Substitutions in a minibinder against GreA

The target is the bacterial transcription elongation factor GreA.

Target sequence: MAQEKVFPMTAEGKQKLEQELEYLKTVKRKEVVERIKIARSFGDLSENSEYDSAKEEQAFVEGRVTTLENMIRNAKIIEDDGGSNVVGLGKTVTFVELPDGDEESYTIVGSAEADPFEGKISNDSPIAKSLLGKKVDEEVTVQTPGGEMLVKIVKIS

Starting minibinder sequence: GKAERERIVRAIVTKEYERLQEQMQERFKAALRELWAEEGGENEEAEDKLYFRLYQDMLEEFEARILLLRRDLRRALR

Computed backbone of the complex, before any changes:
């Protein structure tokens, strides 16, 4: 049975997926097809490791295309509707680790939009799940892969 | 300063993401060979399900590694 998962994301996130999908269809897919054609020109496919490798790459590219198409088709756009001061998809949450940590900020995005070096964390991550729905000044126990940490939300923007 | 430290973090994160992408690709190709042997040939639906599963595993590992790295580096570089 196909998975019928809904993928919450921002409008910007969906646009990024669409851009990657376009790149895959117009660039990568064509590169792999050409690679297969060149490999076939050697004539003996049963001993052609380049042909095997190219077919594997083709399956990889097509799997990525199908995955992106599924995410885009089942996207649920989360709007910034003025629910100020509640942590939600598309919002940047600023918090401090208690008792005396520095401020940290993360923007909560859909899993396909995650980019930890830009401070964008997936809404499916344990840290984001702990923060979603919380308000400014709440003390929240956040689940991280390294254990629990206690934080205080100081700003949502 | 702080800008230099963020640049270092970004470089480490980029390298780790590249490593995980390569690892996911290799896992996919190895599992694909097994899938083709079991199925007696190509099966696009099964291949796509395999890709999706491994992609989700990679993203989860990436987020876990990088979120901890950023927190630990911020603490160390304070």
């Amino acid at each position: 049975m196909a998975q019928e998962k809904v993928f919450p994301m921002t409008a910007e996130g969906k646009q990024k997926l669409e851009q990657e999908l376009e790149y895959l269809k117009t660039v990568k897919r064509k590169e792999v097809v050409e690679r297969i054609k060149i490999a076939r020109s050697f004539g003996d496919l049963s001993e052609n490791s380049e042909y095997d490798s190219a077919k594997e790459e083709q399956a990889f590219v097509e799997g990525r295309v199908t995955t992106l198409e599924n995410m885009i088709r089942n996207a649920k756009i989360i709007e910034d509707d003025g629910g100020s001061n509640v942590v939600g998809l598309g919002k940047t949450v600023t918090f401090v680790e208690l008792p005396d940590g520095d401020e940290e900020s993360y923007t909560i995005v859909g899993s396909a939009e995650a980019d930890p070096f830009e401070g964008k964390i997936s809404n499916d991550s344990p840290i984001a799940k702990s923060l979603l729905g919380k308000k400014v000044d709440e003390e929240v126990t956040v689940q991280t892969p390294g254990g629990e940490m206690l934080v205080k939300i100081v700003k949502i923007s | 300063g702080k800008a230099e430290r963020e640049r270092i973090v970004r470089a480490i994160v980029t390298k780790e993401y590249e490593r995980l992408q390569e690892q996911m690709q290799e896992r996919f190709k190895a599992a694909l060979r097994e899938l083709w042997a079991e199925e007696g040939g190509e099966n696009e639906e099964a291949e796509d399900k395999l890709y999706f599963r491994l992609y989700q595993d990679m993203l989860e590992e990436f987020e876990a590694r990088i979120l901890l790295l950023r927190r630990d580096l911020r603490r160390a570089l304070r």

All structures and outcomes described here are computational predictions, and none has been measured experimentally.

1. The binder substitution K29R leaves predicted binding about level with the starting design, which remains the reference for comparison. Lysine and arginine both lie against target E56 from the binder's first helix, so either long, basic side chain appears to suit this acidic neighbour.

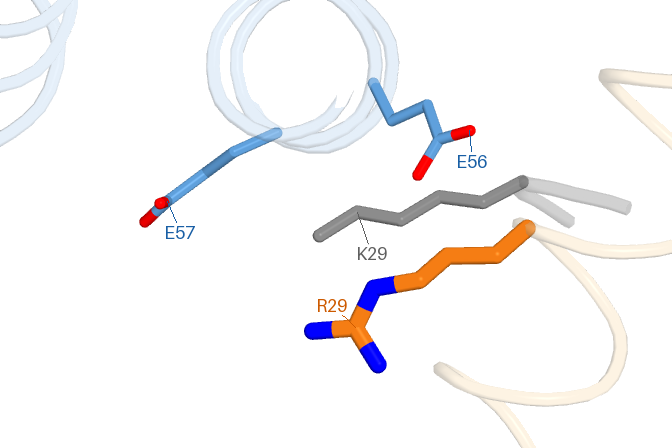
K29R beside target E56 and E57, with the old side chain in gray, the new one in orange and target residues in blue. In every panel, a dashed line is a polar contact in that particular model; a bond that most other predictions lack is treated as absent in the text.

2. With F52I, the design is predicted to bind about as tightly as the reference, which stands. In the second helix, phenylalanine rests on target F7 and T67, whereas isoleucine only grazes T67. The aromatic contact therefore seems to contribute little.

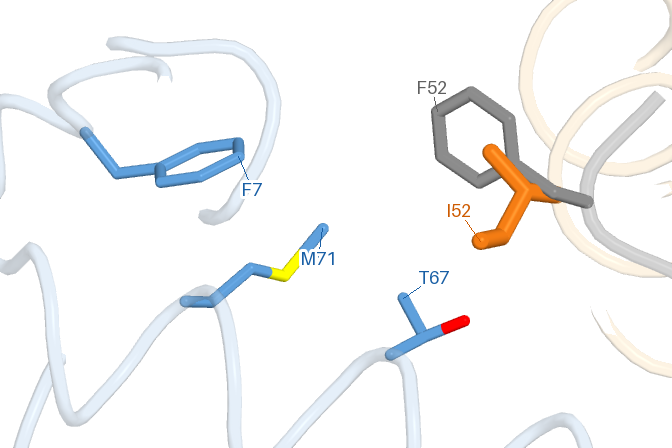
F52I with target F7, T67 and M71.

3. R10L and R78K together give a comparable predicted binder and are not retained. Leucine at position 10 of the first helix meets target F117 as arginine does, and lysine at the binder's C-terminus preserves the salt bridge to target D102. Each replacement supplies the chemistry its contact uses: a nonpolar surface in one case and a positive charge in the other.

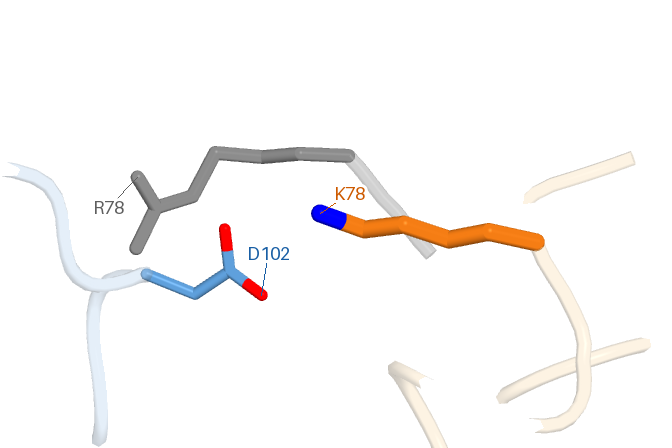
R78K near target D102, with the old binder superimposed on the new pose.

4. L68I makes no appreciable difference to predicted binding, and the reference is unchanged. The contact made by this second-helix position shifts from target P145 to the adjacent T144, suggesting that this target loop accepts either aliphatic shape.

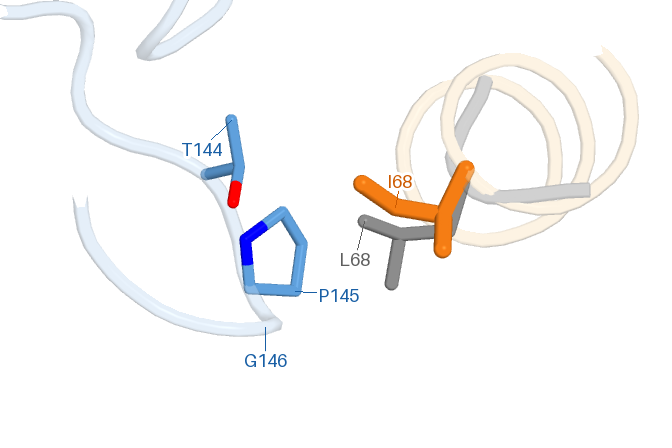
L68I beside target T144, P145 and G146.

5. The variant carrying Q25Y and F52E is a better predicted binder and becomes the reference. Tyrosine, like the glutamine it replaces in the first helix, lies against target F60, but offers that ring a broader, aromatic surface. Glutamate at position 52 gives up the contact with target F7 and only brushes T67. Since a similar loss is neutral in trial 2, the tyrosine is a plausible source of the gain, although neither substitution is tested alone.

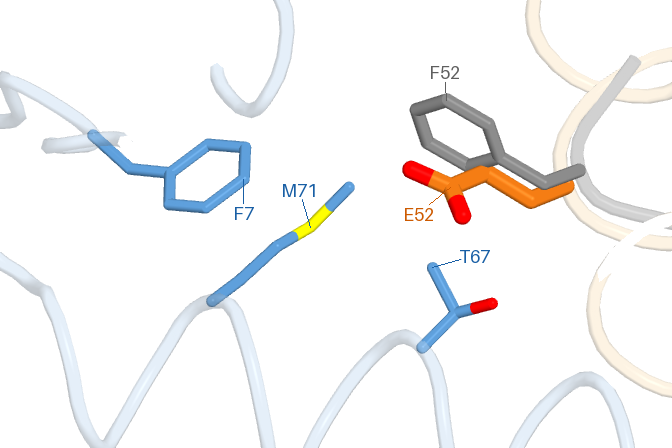
F52E with target F7, T67 and M71.

6. With T14K, the design is predicted to bind far more tightly, and it takes over as the reference. Threonine in the first helix scarcely reaches target F117, while lysine settles against it, probably because its longer hydrocarbon stem can span the gap to the ring. Elsewhere, binder L59 gains contact with target P116 and binder R33 with target E56, while binder Y51 and Y55 lose contact with target T67 and R64, respectively. Some of the benefit may thus come from a wider adjustment of the interface.

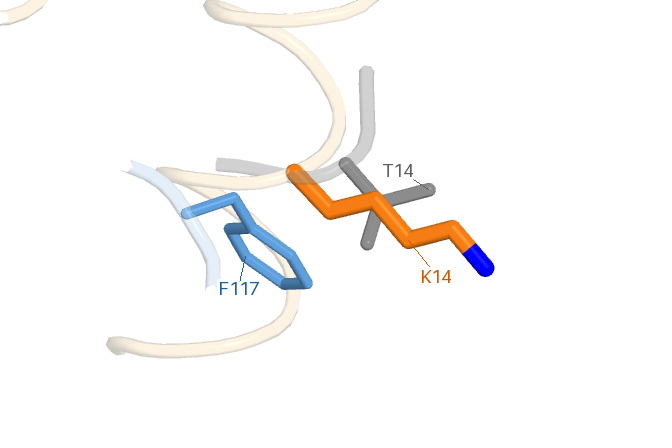
T14K beside target F117.

7. Y17F yields neither a better nor a poorer predicted binder, so tyrosine stays. Removing the hydroxyl reduces this first-helix residue's contact with target F117 to a glancing one, while binder I66 comes to rest on target P116. The two changes may offset each other.

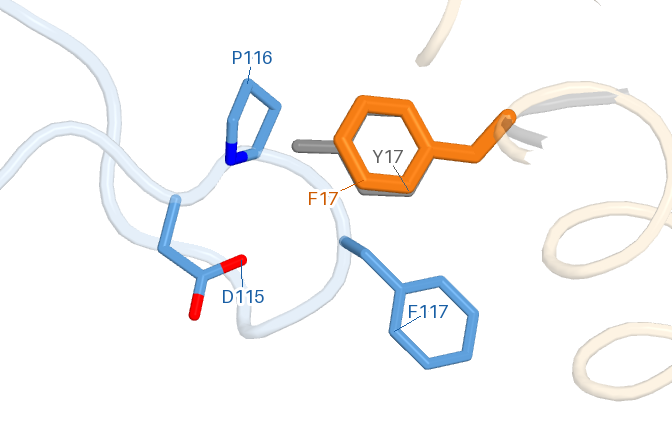
Y17F with target D115, P116 and F117.

8. Combining A64L with R71P produces a far poorer predicted binder, and both are discarded. Leucine keeps alanine's contact with target P145 and adds target P126. At position 71, arginine lies against target E97 and M149 and forms a salt bridge with E97, whereas proline makes only marginal contact with the target. Proline also lacks the amide hydrogen needed for helical hydrogen bonding and may distort the second helix. It is the likelier cause, though a cost from the bulkier leucine cannot be excluded.

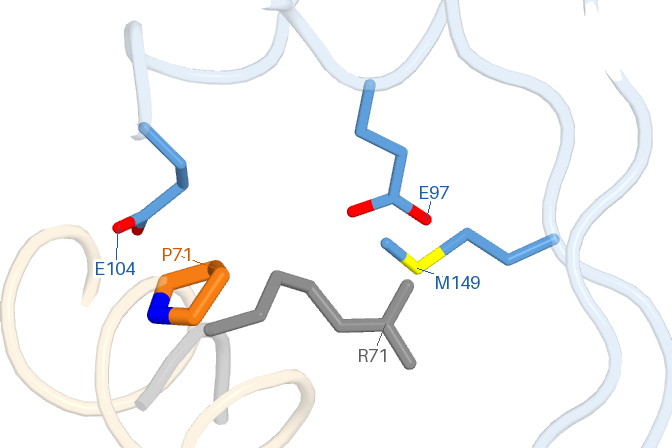
R71P with target E97, E104 and M149.

9. F62A and L67F, both in the second helix, give a design predicted to bind more tightly, which becomes the reference. Leucine at position 67 touches target F95, E104, I127 and M149. Phenylalanine exchanges E104 for target Y106 and T144, and plausibly fills this largely hydrophobic site more fully. Alanine at position 62 keeps contact with target P116 but loses F117, while binder Y17 and I66 gain contact with P116 and binder R70 hydrogen-bonds to its backbone. The smaller residue may let its neighbours approach that loop, but the contributions of the two substitutions cannot be separated.

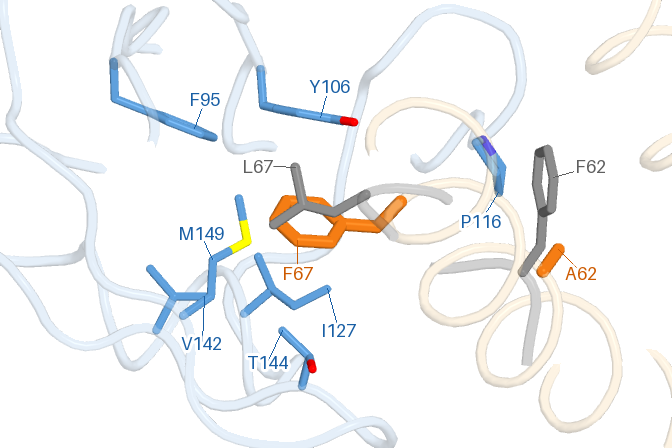
L67F and F62A with target F95, Y106, P116, I127, T144 and M149.

10. Predicted binding is essentially unchanged by R5G with R10K, and the reference is kept. Glycine removes a salt bridge from the first helix to target D102. Lysine stays against target F117 but loses arginine's salt bridge to target E118. Both ion pairs appear dispensable, although binder R78 now pairs with target D102 and may compensate.

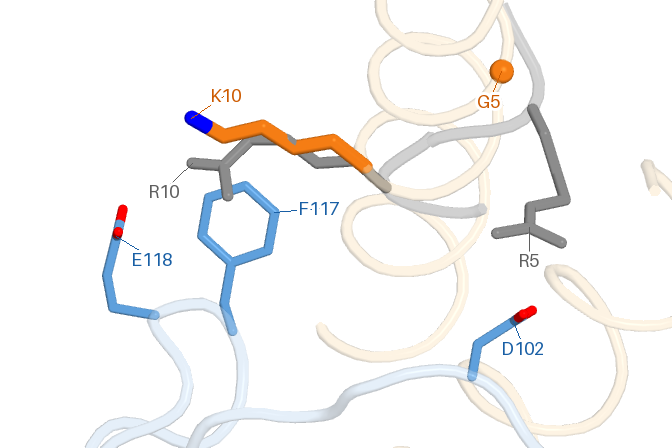
R10K and R5G with target D102, F117 and E118.

11. The design bearing R10V and L32N is predicted to bind more weakly and is set aside. Valine retains contact with target F117 and loses the bridge to target E118, as lysine does without penalty in trial 10. Further along the first helix, leucine 32 sits against target E56 and A59, which the more polar asparagine hardly reaches, and binder R33 also loses its packing against E56. This points to position 32, although valine's modest helix propensity could contribute.

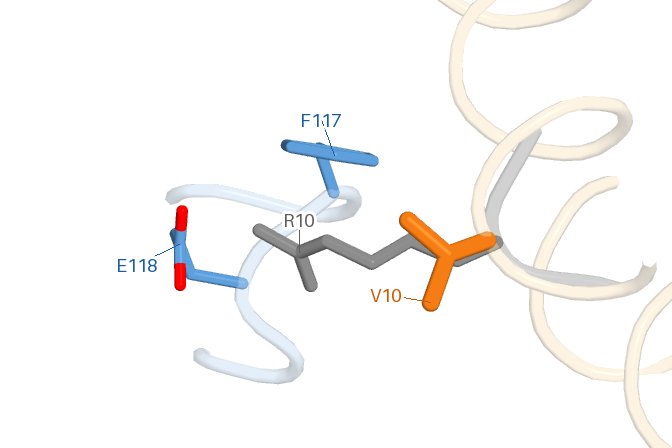
R10V beside target F117 and E118.

12. L68V paired with R78I is an equivalent predicted binder and does not replace the reference. The shorter valine largely withdraws from target T144 and P145, and isoleucine forfeits the terminal arginine's salt bridge and backbone hydrogen bond to target D100. Neither set of contacts seems essential.

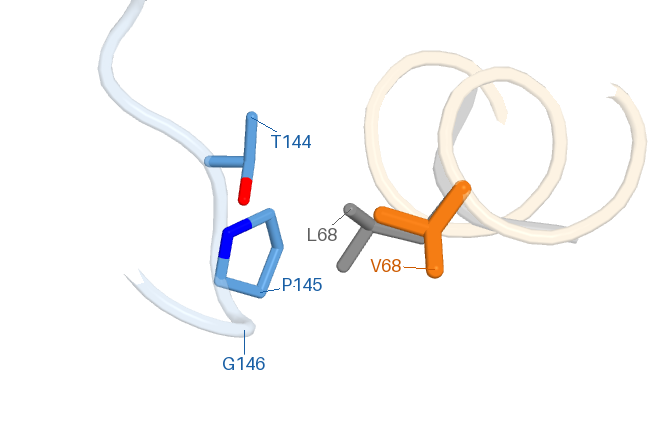
L68V with target T144, P145 and G146.

13. With Y51D and F67I, the design is predicted to bind far more weakly, and neither is carried forward. Tyrosine in the second helix covers target F60, G63 and R64, while aspartate keeps only G63 and adds a hydrogen bond to target T67. Isoleucine at binder position 67 still touches target Y106 and I127 but loses F95, T144 and M149. Binder M24, F28 and L59 lose contacts as well. Removing aromatic rings from two separate patches probably loosens the whole interface, though the share due to each is unknown.

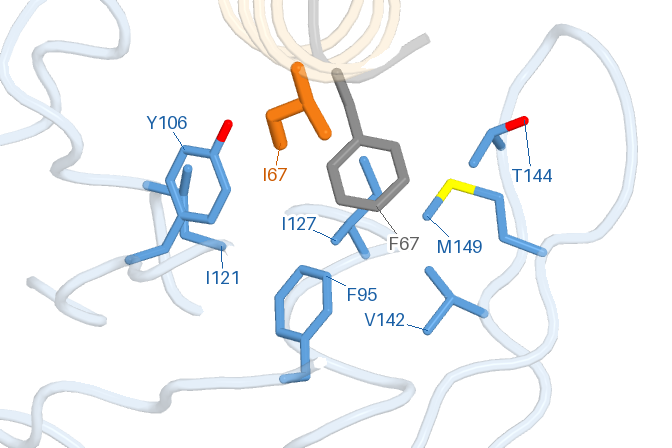
F67I among target F95, Y106, I127, T144 and M149.

14. Q56F and I66L leave predicted binding much as it is, and the reference stands. Glutamine 56 in the second helix has no stable partner, whereas phenylalanine reaches target M71 and S111. Leucine simply takes isoleucine's place against target P116. The contacts do not explain why the added packing brings no gain.

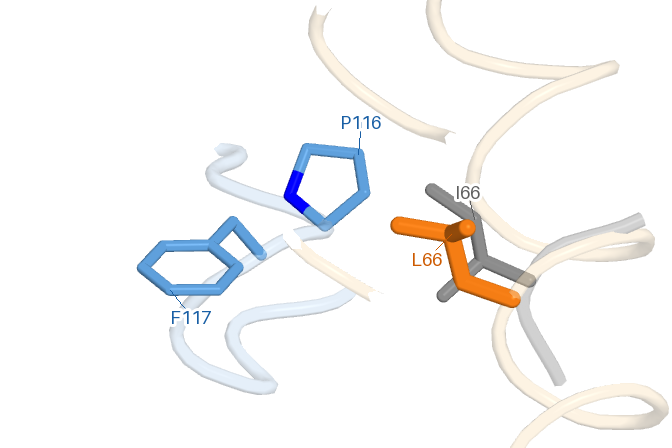
I66L beside target P116 and F117.

15. The R75K variant is predicted to bind about as tightly as the reference and is not adopted. Near the end of the second helix, lysine forms the same salt bridge to target E97 as arginine, consistent with their shared charge.

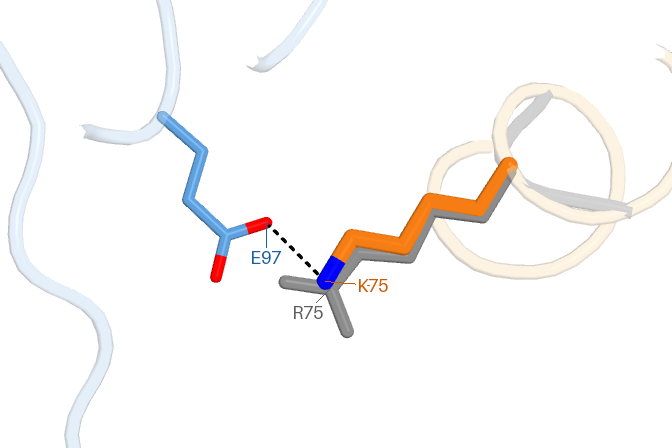
R75K beside target E97.

16. Together, E47P and R78V make a poorer predicted binder, so the reference is retained. Valine loses arginine's bonds to target D100, but the same loss is tolerated in trial 12. Glutamate 47, early in the second helix, only skims target A59, and proline has no lasting contact. Nearby, binder E42 loses its salt bridge to target K55, and binder E44 moves away from the like-charged target E62. Proline may therefore reshape the region where the helices join, though its effect is not isolated.

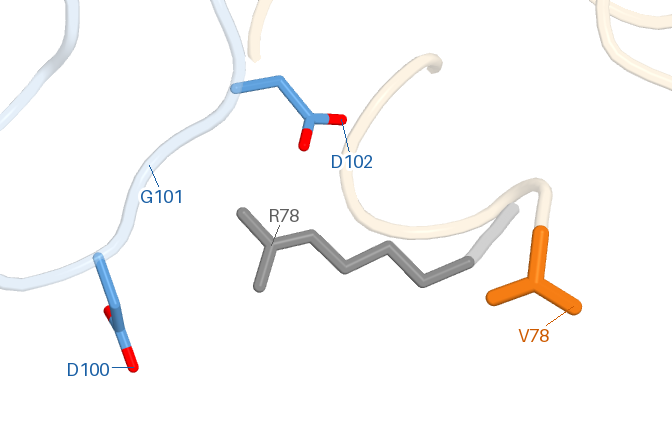
R78V with target D100, G101 and D102.

17. R75Q has no evident effect on predicted binding and is not kept. The neutral glutamine loses the salt bridge to target E97 and finds no other stable partner. The charge conserved in trial 15 thus appears unnecessary, perhaps because binder R71 also pairs with E97 in the reference.

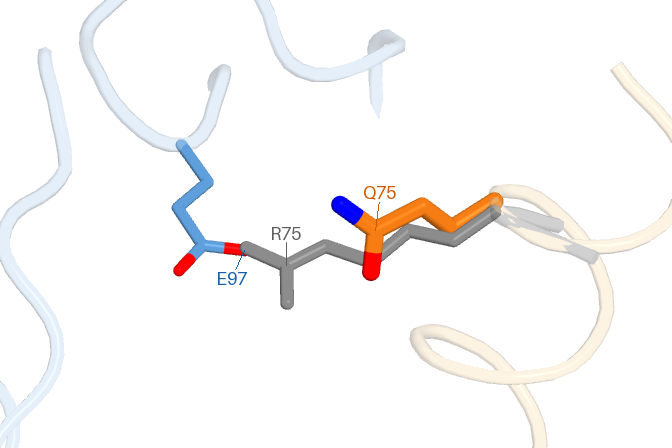
R75Q beside target E97.

18. K29R combined with D48N gives a similar predicted binder, leaving the reference in place. Arginine adds a salt bridge to the existing contact with target E56, without apparent benefit. In the second helix, asparagine reproduces aspartate's packing and hydrogen bond with target T66, which suggests that this contact does not depend on a negative charge.

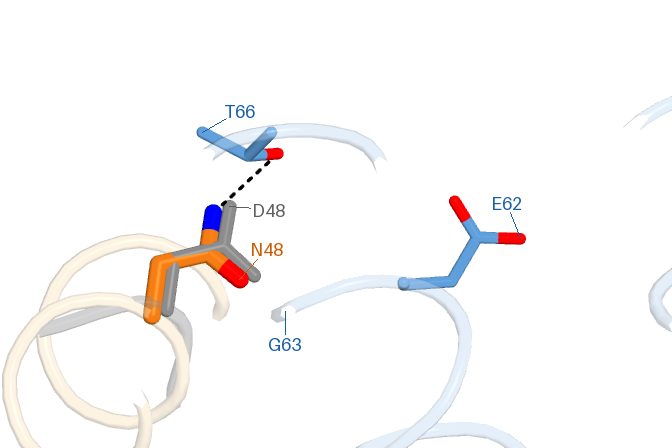
D48N with target E62, G63 and T66.

19. With A64Q and L68V, the design is predicted to bind neither more tightly nor more weakly, and the reference holds. Glutamine rests on target P145 as alanine does, while valine keeps target T144 but loses leucine's contact with P145. Position 64 seems to have room for a larger side chain, which supports proline as the main liability in trial 8.

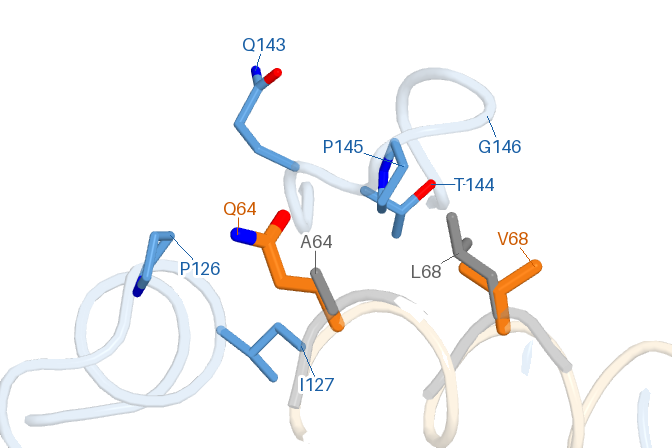
A64Q and L68V with target P126, I127, T144 and P145.

The best design overall is the reference established in trial 9. It carries T14K, Q25Y, F52E, F62A and L67F, and is a far better predicted binder than the starting design.

Final sequence: GKAERERIVRAIVKKEYERLQEQMYERFKAALRELWAEEGGENEEAEDKLYERLYQDMLEEAEARIFLLRRDLRRALR

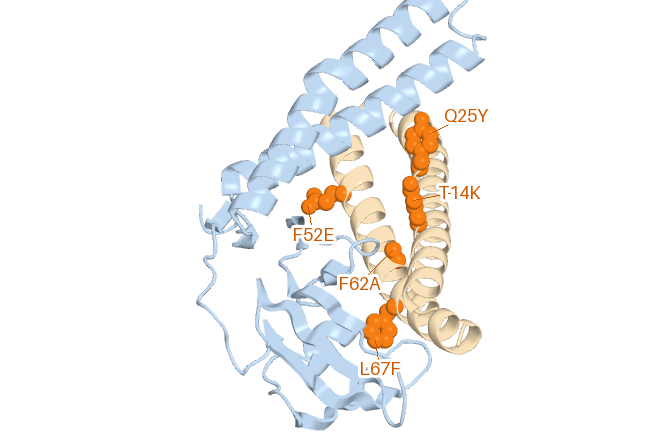
The final complex, with the target in pale blue, the binder in pale orange and the side chains that differ from the start as orange spheres.

The predictions favor a binder that covers three regions of GreA. At the target loop containing P116 and F117, they favor lysine over threonine at binder position 14, the only substitution to give a gain on its own. Binder Y17, L59, A62 and I66 supply further packing there, and binder R70 hydrogen-bonds to the loop's backbone. Along the target helix around A59 and F60, the favored designs have aromatic side chains at binder positions 25, 28 and 51, with leucine at 32. In the site lined by target F95, Y106, I127 and M149, they have phenylalanine at binder position 67 in preference to leucine or isoleucine. The preferences at positions 25, 32, 51, 62 and 67 are inferred from paired substitutions, and the role of binder F28 from its contacts alone.

The predictions are largely indifferent to individual salt bridges from binder positions 5, 10, 75 and 78, and to the choice among the aliphatic residues tried at 68. They disfavor the variants that put proline in the second helix, or that replace the large packing residues at positions 32, 51 and 67 with smaller or more polar ones.